The target was a bacterial BON domain-containing protein.

Target sequence: MVFSRSYAWPLALASLFCASACDPVTLAVGTGVVVGAAAAEDRGVSGVYSDTKIRTQINYRWLKHESILMDRLTLSVQDGQVVLTGVVEEPALKEKAVSLIQDVPGITHIIDEIKIGPPETFNDYSRDAWITTKVRSQIFLDKKVASRNYSIRTVGRVVYIMGTAKDSAELARVVAHASSVSGVKEVINYTAVKD

Starting nanobody, numbered sequentially along the chain: QVQLVESGGGLVQAGDSLRLSCAASGLTLLIRVMGWFRQAPGREREFVASIRVYGGSTYGTDSVKGRFAISRDNAKNTMYLQMNSLKPEDTAVYYCAASRDPSAGDDYDYWGQGTQVTVSS

This is the structural model for those sequences.
């Protein structure tokens, strides 16, 4: 439900209601807010090395210009795709997180999944970390999934799947694993599918 | 890309104190959280304490609250675990770990080799 992502804020109160009502998991295709076309796209044969440089440049810019972002945001970089997750208290911080990095060389897309809300507590992190661990365990144990190709993050019981799937059947298995974990409210997929 | 080296382990008596150090080197700008884990013989590795590199928030598991204090010297890229009022059940190999993800839980990206802490009665 791509369009329901842009209205996620009204659903914050509804998530308590939805958790008690009936629908334990919402599945969405990863088409969250795409902020601008990142200008650079030199992806050469050393894509993994380039992603490390992108991550380092992002960290450097955030540290230098708005260091709270280093504490509040999780950064995923895969083949120049940058996914920003986490929670900040003000819309201005969300805007600044993206604007500071829009012109980092090598970025192809910036996907802004940053939520506006109070700072996460340790209990929030622990719940989300447990979900991530369970999803990763299920994927690792599935012989039909090359688990090393996936990055799993959980924020506010929403599971973000990133990385590269071998084919659509493998992706479907990964999504099913994530959806099956207790406490998962929504699964959002940003995985690229090979050929 | 990040190397972690623990030091400061040893043999002490119950009630004593010990301070562990973990020096980080390499691409340390990638690190968002550092933590201590421990593993006693025959047991699964367990989380002890963590510190967020940018922001400084700390957390310690219930069994060590009030006895252990985690801290970090950002200029030296070194994390510390001050362990006070040590008990025999604190005996374990202590591992330093670091993650690029502040919400990593138990799944940290980089690990040290471990340092032995032994607390005798």
């Amino acid at each position: 439900m791509v369009f329901s992502r842009s209205y996620a804020w009204p659903l914050a109160l509804a998530s308590l209601f939805c958790a008690s009502a009936c629908d334990p998991v919402t599945l969405a295709v990863g088409t969250g807010v795409v902020v601008g076309a990142a200008a650079a796209e030199d992806r050469g044969v050393s894509g993994v090395y380039s992603d490390t440089k992108i991550r380092t440049q992002i960290n450097y810019r955030w540290l230098k210009h708005e260091s709270i972002l280093m504490d509040r945001l999780t950064l995923s970089v895969q083949d120049g795709q940058v996914v920003l997750t986490g929670v900040v208290e003000e819309p201005a911080l969300k805007e600044k997180a993206v604007s500071l990095i829009q012109d980092v060389p090598g970025i192809t897309h910036i996907i802004d999944e940053i939520k506006i809300g109070p700072p996460e507590t340790f209990n929030d992190y622990s719940r989300d970390a447990w979900i991530t661990t369970k999803v990763r365990s299920q994927i690792f144990l599935d012989k039909k999934v090359a688990s090393r190709n996936y990055s799993i993050r959980t924020v506010g019981r929403v599971v973000y799947i990133m990385g590269t799937a071998k084919d659509s059947a493998e992706l479907a298995r990964v999504v099913a694993h994530a959806s099956s974990v207790s406490g998962v409210k929504e699964v959002i997929n940003y995985t690229a599918v090979k050929d | 890309q990040v190397q972690l080296v623990e030091s400061g382990g040893g043999l002490v008596q119950a009630g004593d104190s010990l301070r562990l150090s973990c020096a980080a080197s390499g691409l340390t700008l990638l690190i968002r959280v550092m933590g201590w884990f421990r593993q006693a013989p025959g047991r699964e590795r367990e989380f002890v304490a963590s510190i967020r590199v940018y922001g400084g928030s700390t957390y310690g598991t219930d069994s060590v609250k009030g006895r252990f204090a985690i801290s970090r010297d950002n200029a030296k890229n070194t994390m510390y675990l001050q362990m006070n009022s040590l008990k025999p059940e604190d005996t374990a190999v202590y591992y330093c770990a670091a993650s690029r993800d502040p919400s990593a839980g138990d799944d940290y990206d980089y690990w040290g080799q471990g340092t032995q802490v032994t607390v005798s009665s």

All structures and binding effects described here were predicted by computation, not measured.

## Step 1: P102V

Binder P102, in CDR3, only grazed target D71, L73 and T74. Scored the P102V variant; predicted verdict: beneficial. Valine rested against target D71 and Y125, and binder F47 met target F122. The added packing probably outweighed a lost hydrogen bond between binder D101 and target T74. This became the running best.

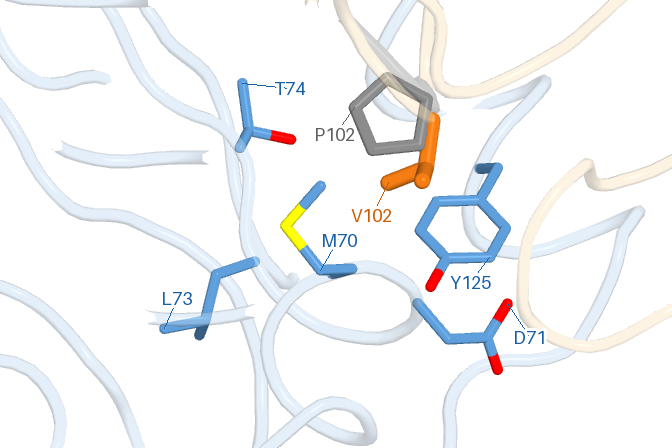
P102V near target D71, T74 and Y125, with the old side chain gray, the new one orange and target residues blue. In every panel, a dashed line is a polar contact in that particular model; a bond that most other predictions lack is treated as absent in the text.

## Step 2: R32L and Y59I

Binder R32, in CDR1, hydrogen-bonded to target N59 and the backbone of M70 and L73. Binder Y59, in CDR2, leaned on target F122.

annotation // R32L, Y59I // predicted to be a far worse binder.

Isoleucine still reached F122, but leucine barely met N59 and M70. Losing arginine's hydrogen bonds was the likelier cause.

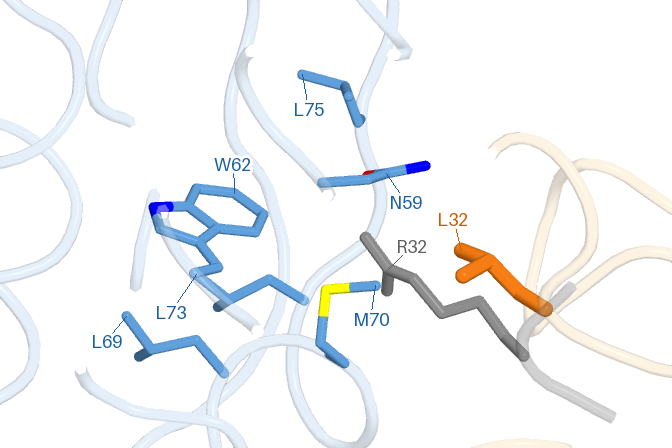
R32L beside target N59, M70 and L73.

## Step 3: S103R

Binder S103, in CDR3, hydrogen-bonded to target T74 and lay against Y125. Predicted binding by the S103R variant resembled that of the running best. Arginine kept both contacts and added others, including a salt bridge to target E120, whose benefit may have been offset by the cost of shedding water. The swap was not kept.

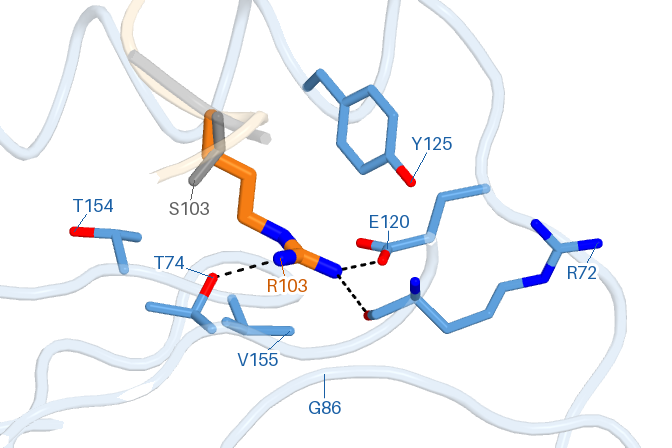
S103R among target R72, T74, E120 and Y125.

## Step 4: S103T

The same serine, contacting target T74 and Y125, became threonine. Against the running best, S103T was predicted to leave binding about unchanged. Threonine only skimmed target T74, Y125 and A129, suggesting that serine's hydrogen bond contributed little. Serine stayed.

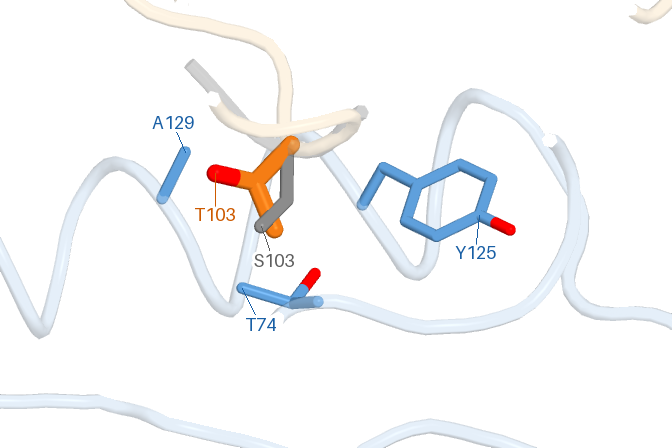
S103T with target T74, Y125 and A129.

## Step 5: R32N and S103R

Binder R32 bonded to target N59, M70 and L73, and binder S103 to target T74. Scored the R32N, S103R variant; predicted verdict: strongly detrimental. No reliable bound arrangement emerged. Since S103R alone had been neutral, the loss pointed to asparagine, which is uncharged and probably too short to replace arginine.

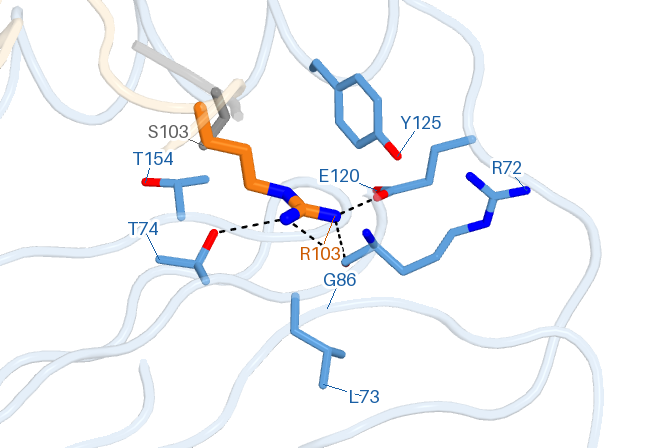
S103R near target T74, E120 and Y125.

## Step 6: Y59I and A104G

Binder Y59 rested on target F122, while A104 in CDR3 brushed target A129.

annotation // Y59I, A104G // predicted to be a neutral change.

Isoleucine contacted target F122 and Y125, glycine made only glancing contact, and binder V102 and S103 came off Y125. Packing seemed to have been redistributed rather than increased. Neither swap was kept.

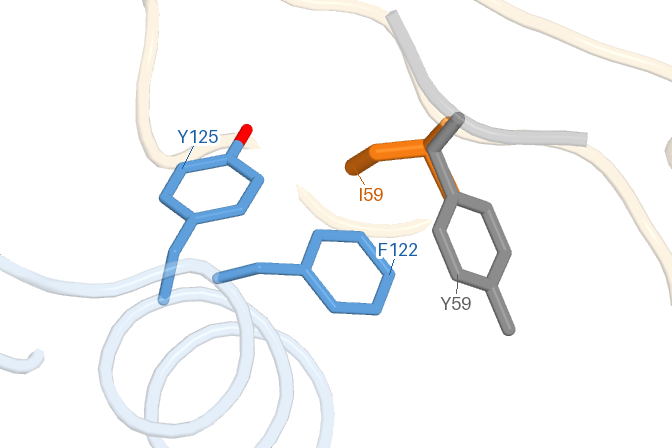
Y59I by target F122 and Y125, with the old binder overlaid on the new pose.

## Step 7: Y54I and V102Y

Binder Y54, in CDR2, lay against target L63 and M70, and binder V102 against target D71 and Y125. Predicted binding by the Y54I, V102Y variant trailed that of the running best by a wide margin. The new tyrosine kept valine's partners, but isoleucine found no lasting contact and the binder shifted. Lost packing at 54 was a plausible cause, though extra bulk at 102 could have contributed.

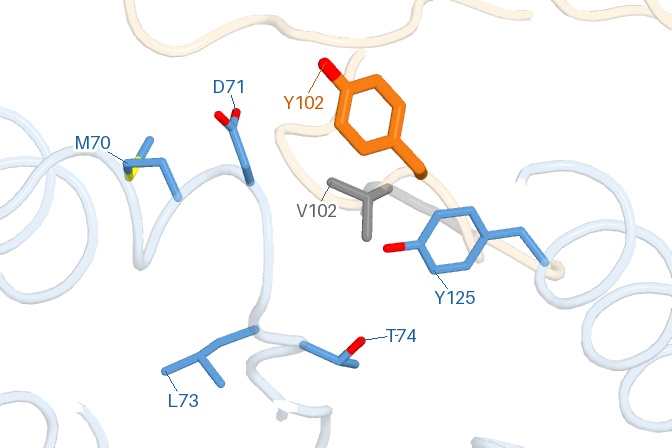
V102Y beside target D71, T74 and Y125.

## Step 8: L30I and V102L

Binder L30, in CDR1, touched target R55 and T56, while binder V102 touched target D71 and Y125. Against the running best, L30I with V102L was predicted to make an equivalent binder. Leucine added packing with target R72 and L73 and a backbone hydrogen bond to T74. However, isoleucine lost T56, and binder L29 lost its backbone bond to target N59. These changes may have cancelled, and the pair was set aside.

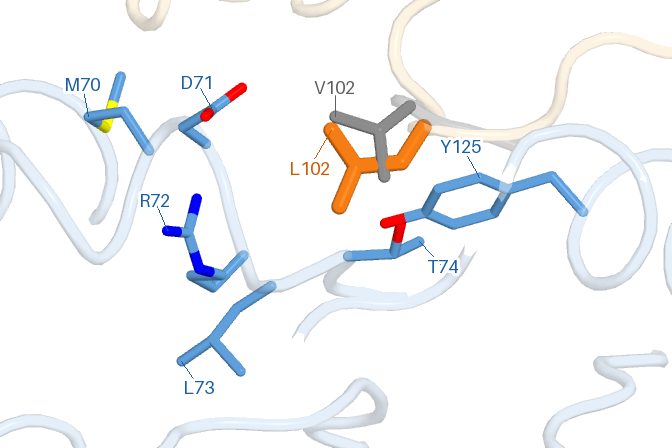
V102L among target D71, R72, L73, T74 and Y125.

## Step 9: R100Y and D101N

In CDR3, R100 sat against the like-charged target R55, while binder D101 touched target T74 and formed a salt bridge with R153. Scored the R100Y, D101N variant; predicted verdict: detrimental. Tyrosine still met R55, and asparagine bonded to the backbone of target L75, but the salt bridge was gone. That loss perhaps outweighed any relief from repulsion.

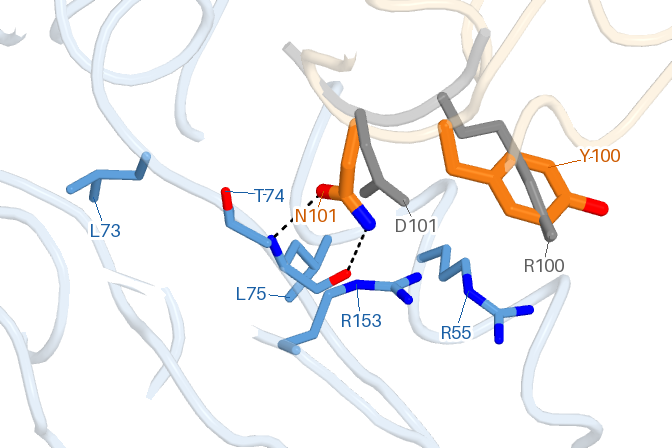
R100Y and D101N with target R55, T74, L75 and R153.

## Step 10: R32D and G55R

Binder R32 bonded to target N59, M70 and L73, while G55 in CDR2 barely reached target D71.

annotation // R32D, G55R // expected to be a much poorer binder.

The complex could not be modelled with confidence. Aspartate cannot donate hydrogen bonds to backbone carbonyls as arginine does, which offered one explanation, though the swaps were not tested separately.

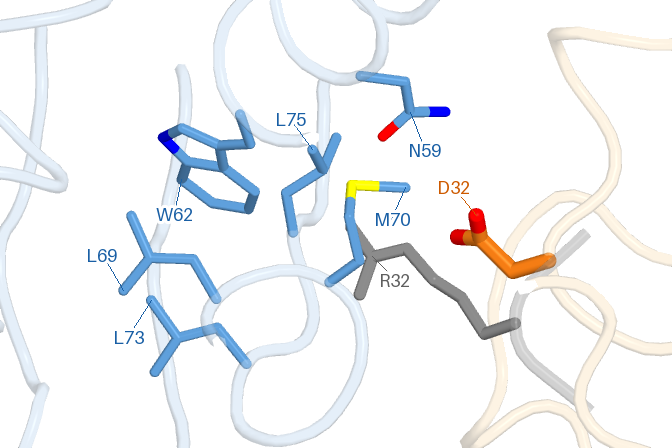
R32D near target N59, M70 and L73.

## Step 11: L29S and R32I

Binder L29, in CDR1, rested on target N59 and Y60 and bonded to N59 through its backbone. Binder R32 held target N59, M70 and L73. Predicted binding by the L29S, R32I variant fell far behind that of the running best. There was no dependable pose to inspect, but removing the long, positive side chain at 32 was again the suspected cause.

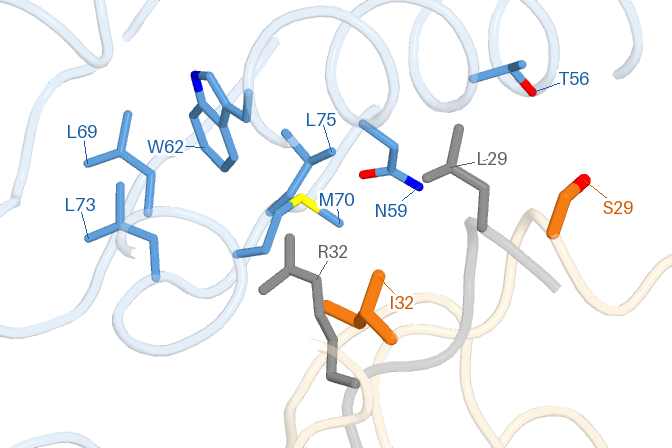
L29S and R32I with target T56, N59, M70 and L73.

## Step 12: R32K and G105I

Binder R32 bonded to target N59, M70 and L73, while G105 in CDR3 only grazed target A129. Against the running best, R32K with G105I was predicted to make a better binder. Lysine gave up the backbone bonds but preserved the charge, the N59 bond and packing against M70. Isoleucine settled onto target F122, Y125 and S126. Covering that aromatic patch plausibly drove the gain, though neither swap was isolated. Both entered the running best.

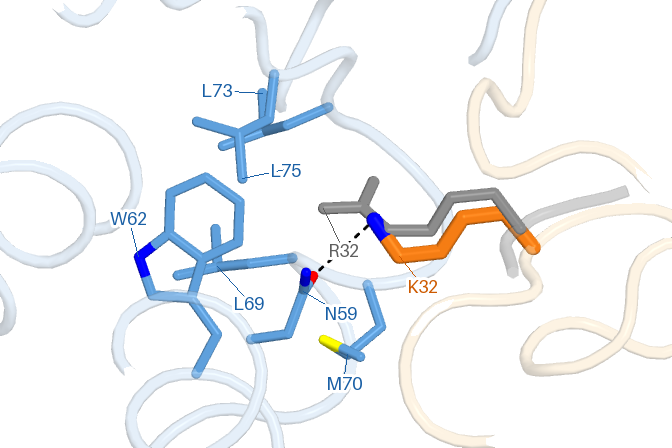
R32K beside target N59, M70 and L73.

## Step 13: V102P and S103R

Binder V102 now leaned on target D71, and binder S103 on target Y125. Scored the V102P, S103R variant; predicted verdict: inconsequential. Proline met target D71 and L73, while arginine formed salt bridges with target E120 and D128. These may have compensated for removing valine, or valine may have mattered less with binder I105 present. The running best stood.

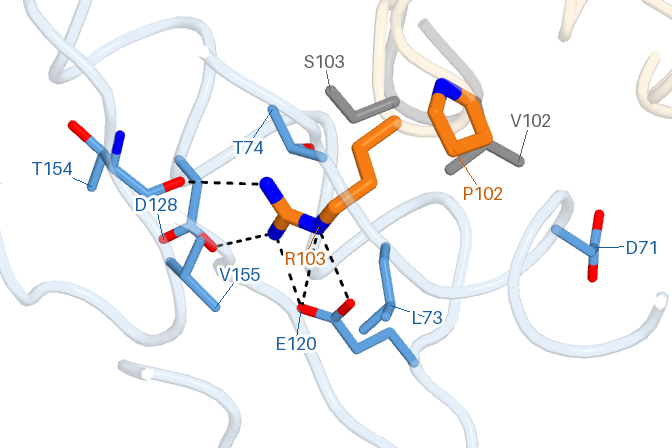
V102P and S103R among target D71, L73, E120 and D128.

## Step 14: L29S and R100V

Binder L29 contacted target N59, Y60 and L63, and binder R100 remained close to target R55.

annotation // L29S, R100V // predicted to be a better binder.

Serine made only light contacts and valine had no steady partner, while binder L30 gained packing against target Y60. Easing repulsion with R55, this time with binder D101 intact, was a likely benefit, although either swap could have contributed. Both were carried forward.

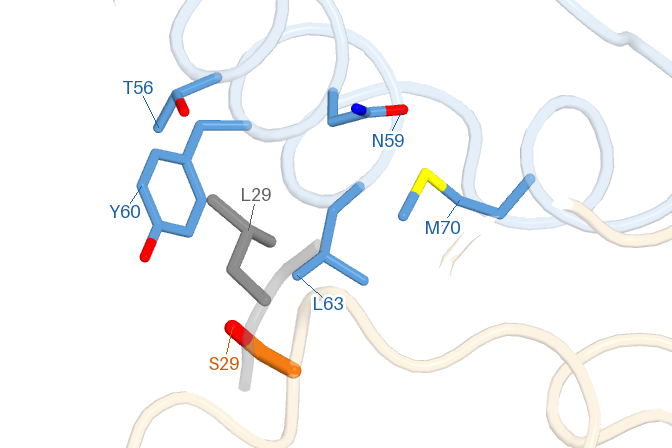
L29S near target N59, Y60, L63 and M70.

## Step 15: Y54Q

Binder Y54 covered target L63 and M70. Computed binding by the Y54Q variant trailed far behind that of the running best. Glutamine merely brushed target D71, the binder shifted, and binder K32 lost its bond to target N59. Together with step 7, this suggested that the hydrophobic patch needed a broad ring against it.

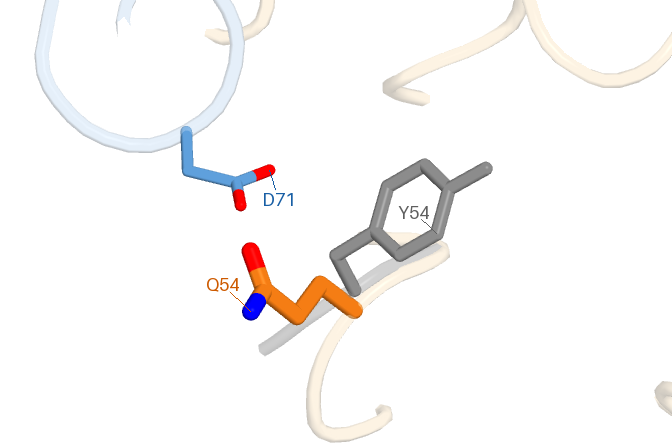
Y54Q by target D71, with the old binder overlaid on the new pose.

## Step 16: I105M

Binder I105 sat against target F122, Y125 and S126. Against the running best, I105M was predicted to make a poorer binder. Methionine touched the same residues, so the contacts did not explain the loss. Isoleucine stayed.

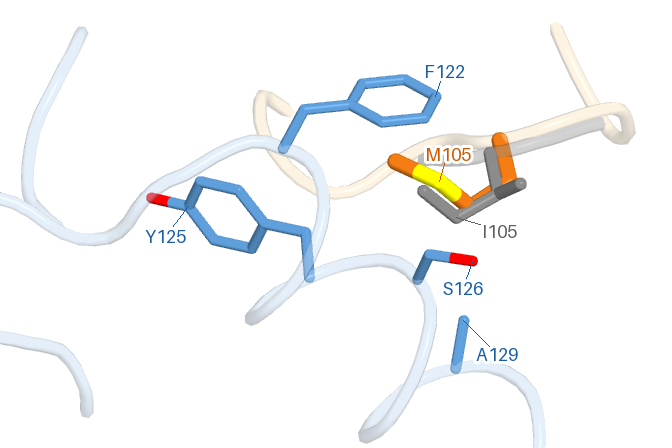
I105M with target F122, Y125, S126 and A129.

## Final design

The overall best came from step 14 and carried L29S, R32K, R100V, P102V and G105I. It was predicted to bind far better than the start, with a confidently modelled interface.

Final sequence: QVQLVESGGGLVQAGDSLRLSCAASGLTSLIKVMGWFRQAPGREREFVASIRVYGGSTYGTDSVKGRFAISRDNAKNTMYLQMNSLKPEDTAVYYCAASVDVSAIDDYDYWGQGTQVTVSS

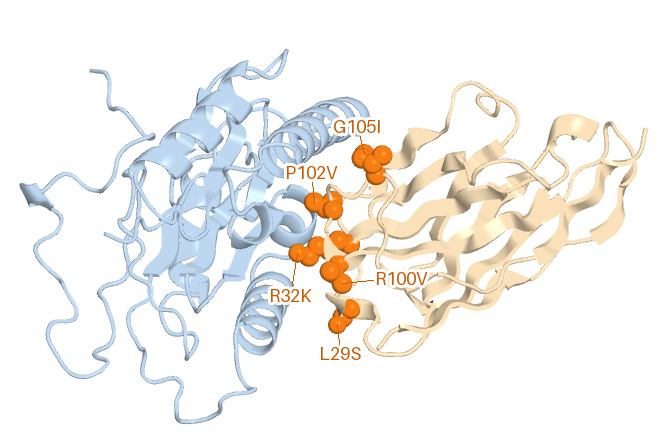
The whole final complex, with the target pale blue, the binder pale orange and side chains that differ from the start as orange spheres.

The predictions favored a long, positive hydrogen-bond donor at binder position 32, facing target N59, and tyrosine at 54 over target L63 and M70. They also favored branched hydrophobic residues in CDR3, with valine at 102 against target D71 and Y125 and isoleucine at 105 against target F122 and Y125. Salt bridges joined binder R52, which was never varied, to target D71, and binder D101 to target R153. Extra contacts at binder 103 brought no predicted gain.

On the evidence of paired swaps, the predictions favored keeping the acid at 101 and avoiding a positive charge at 100, beside target R55. They weighed most heavily against designs that lost the ring at 54 or put an uncharged or acidic side chain at 32.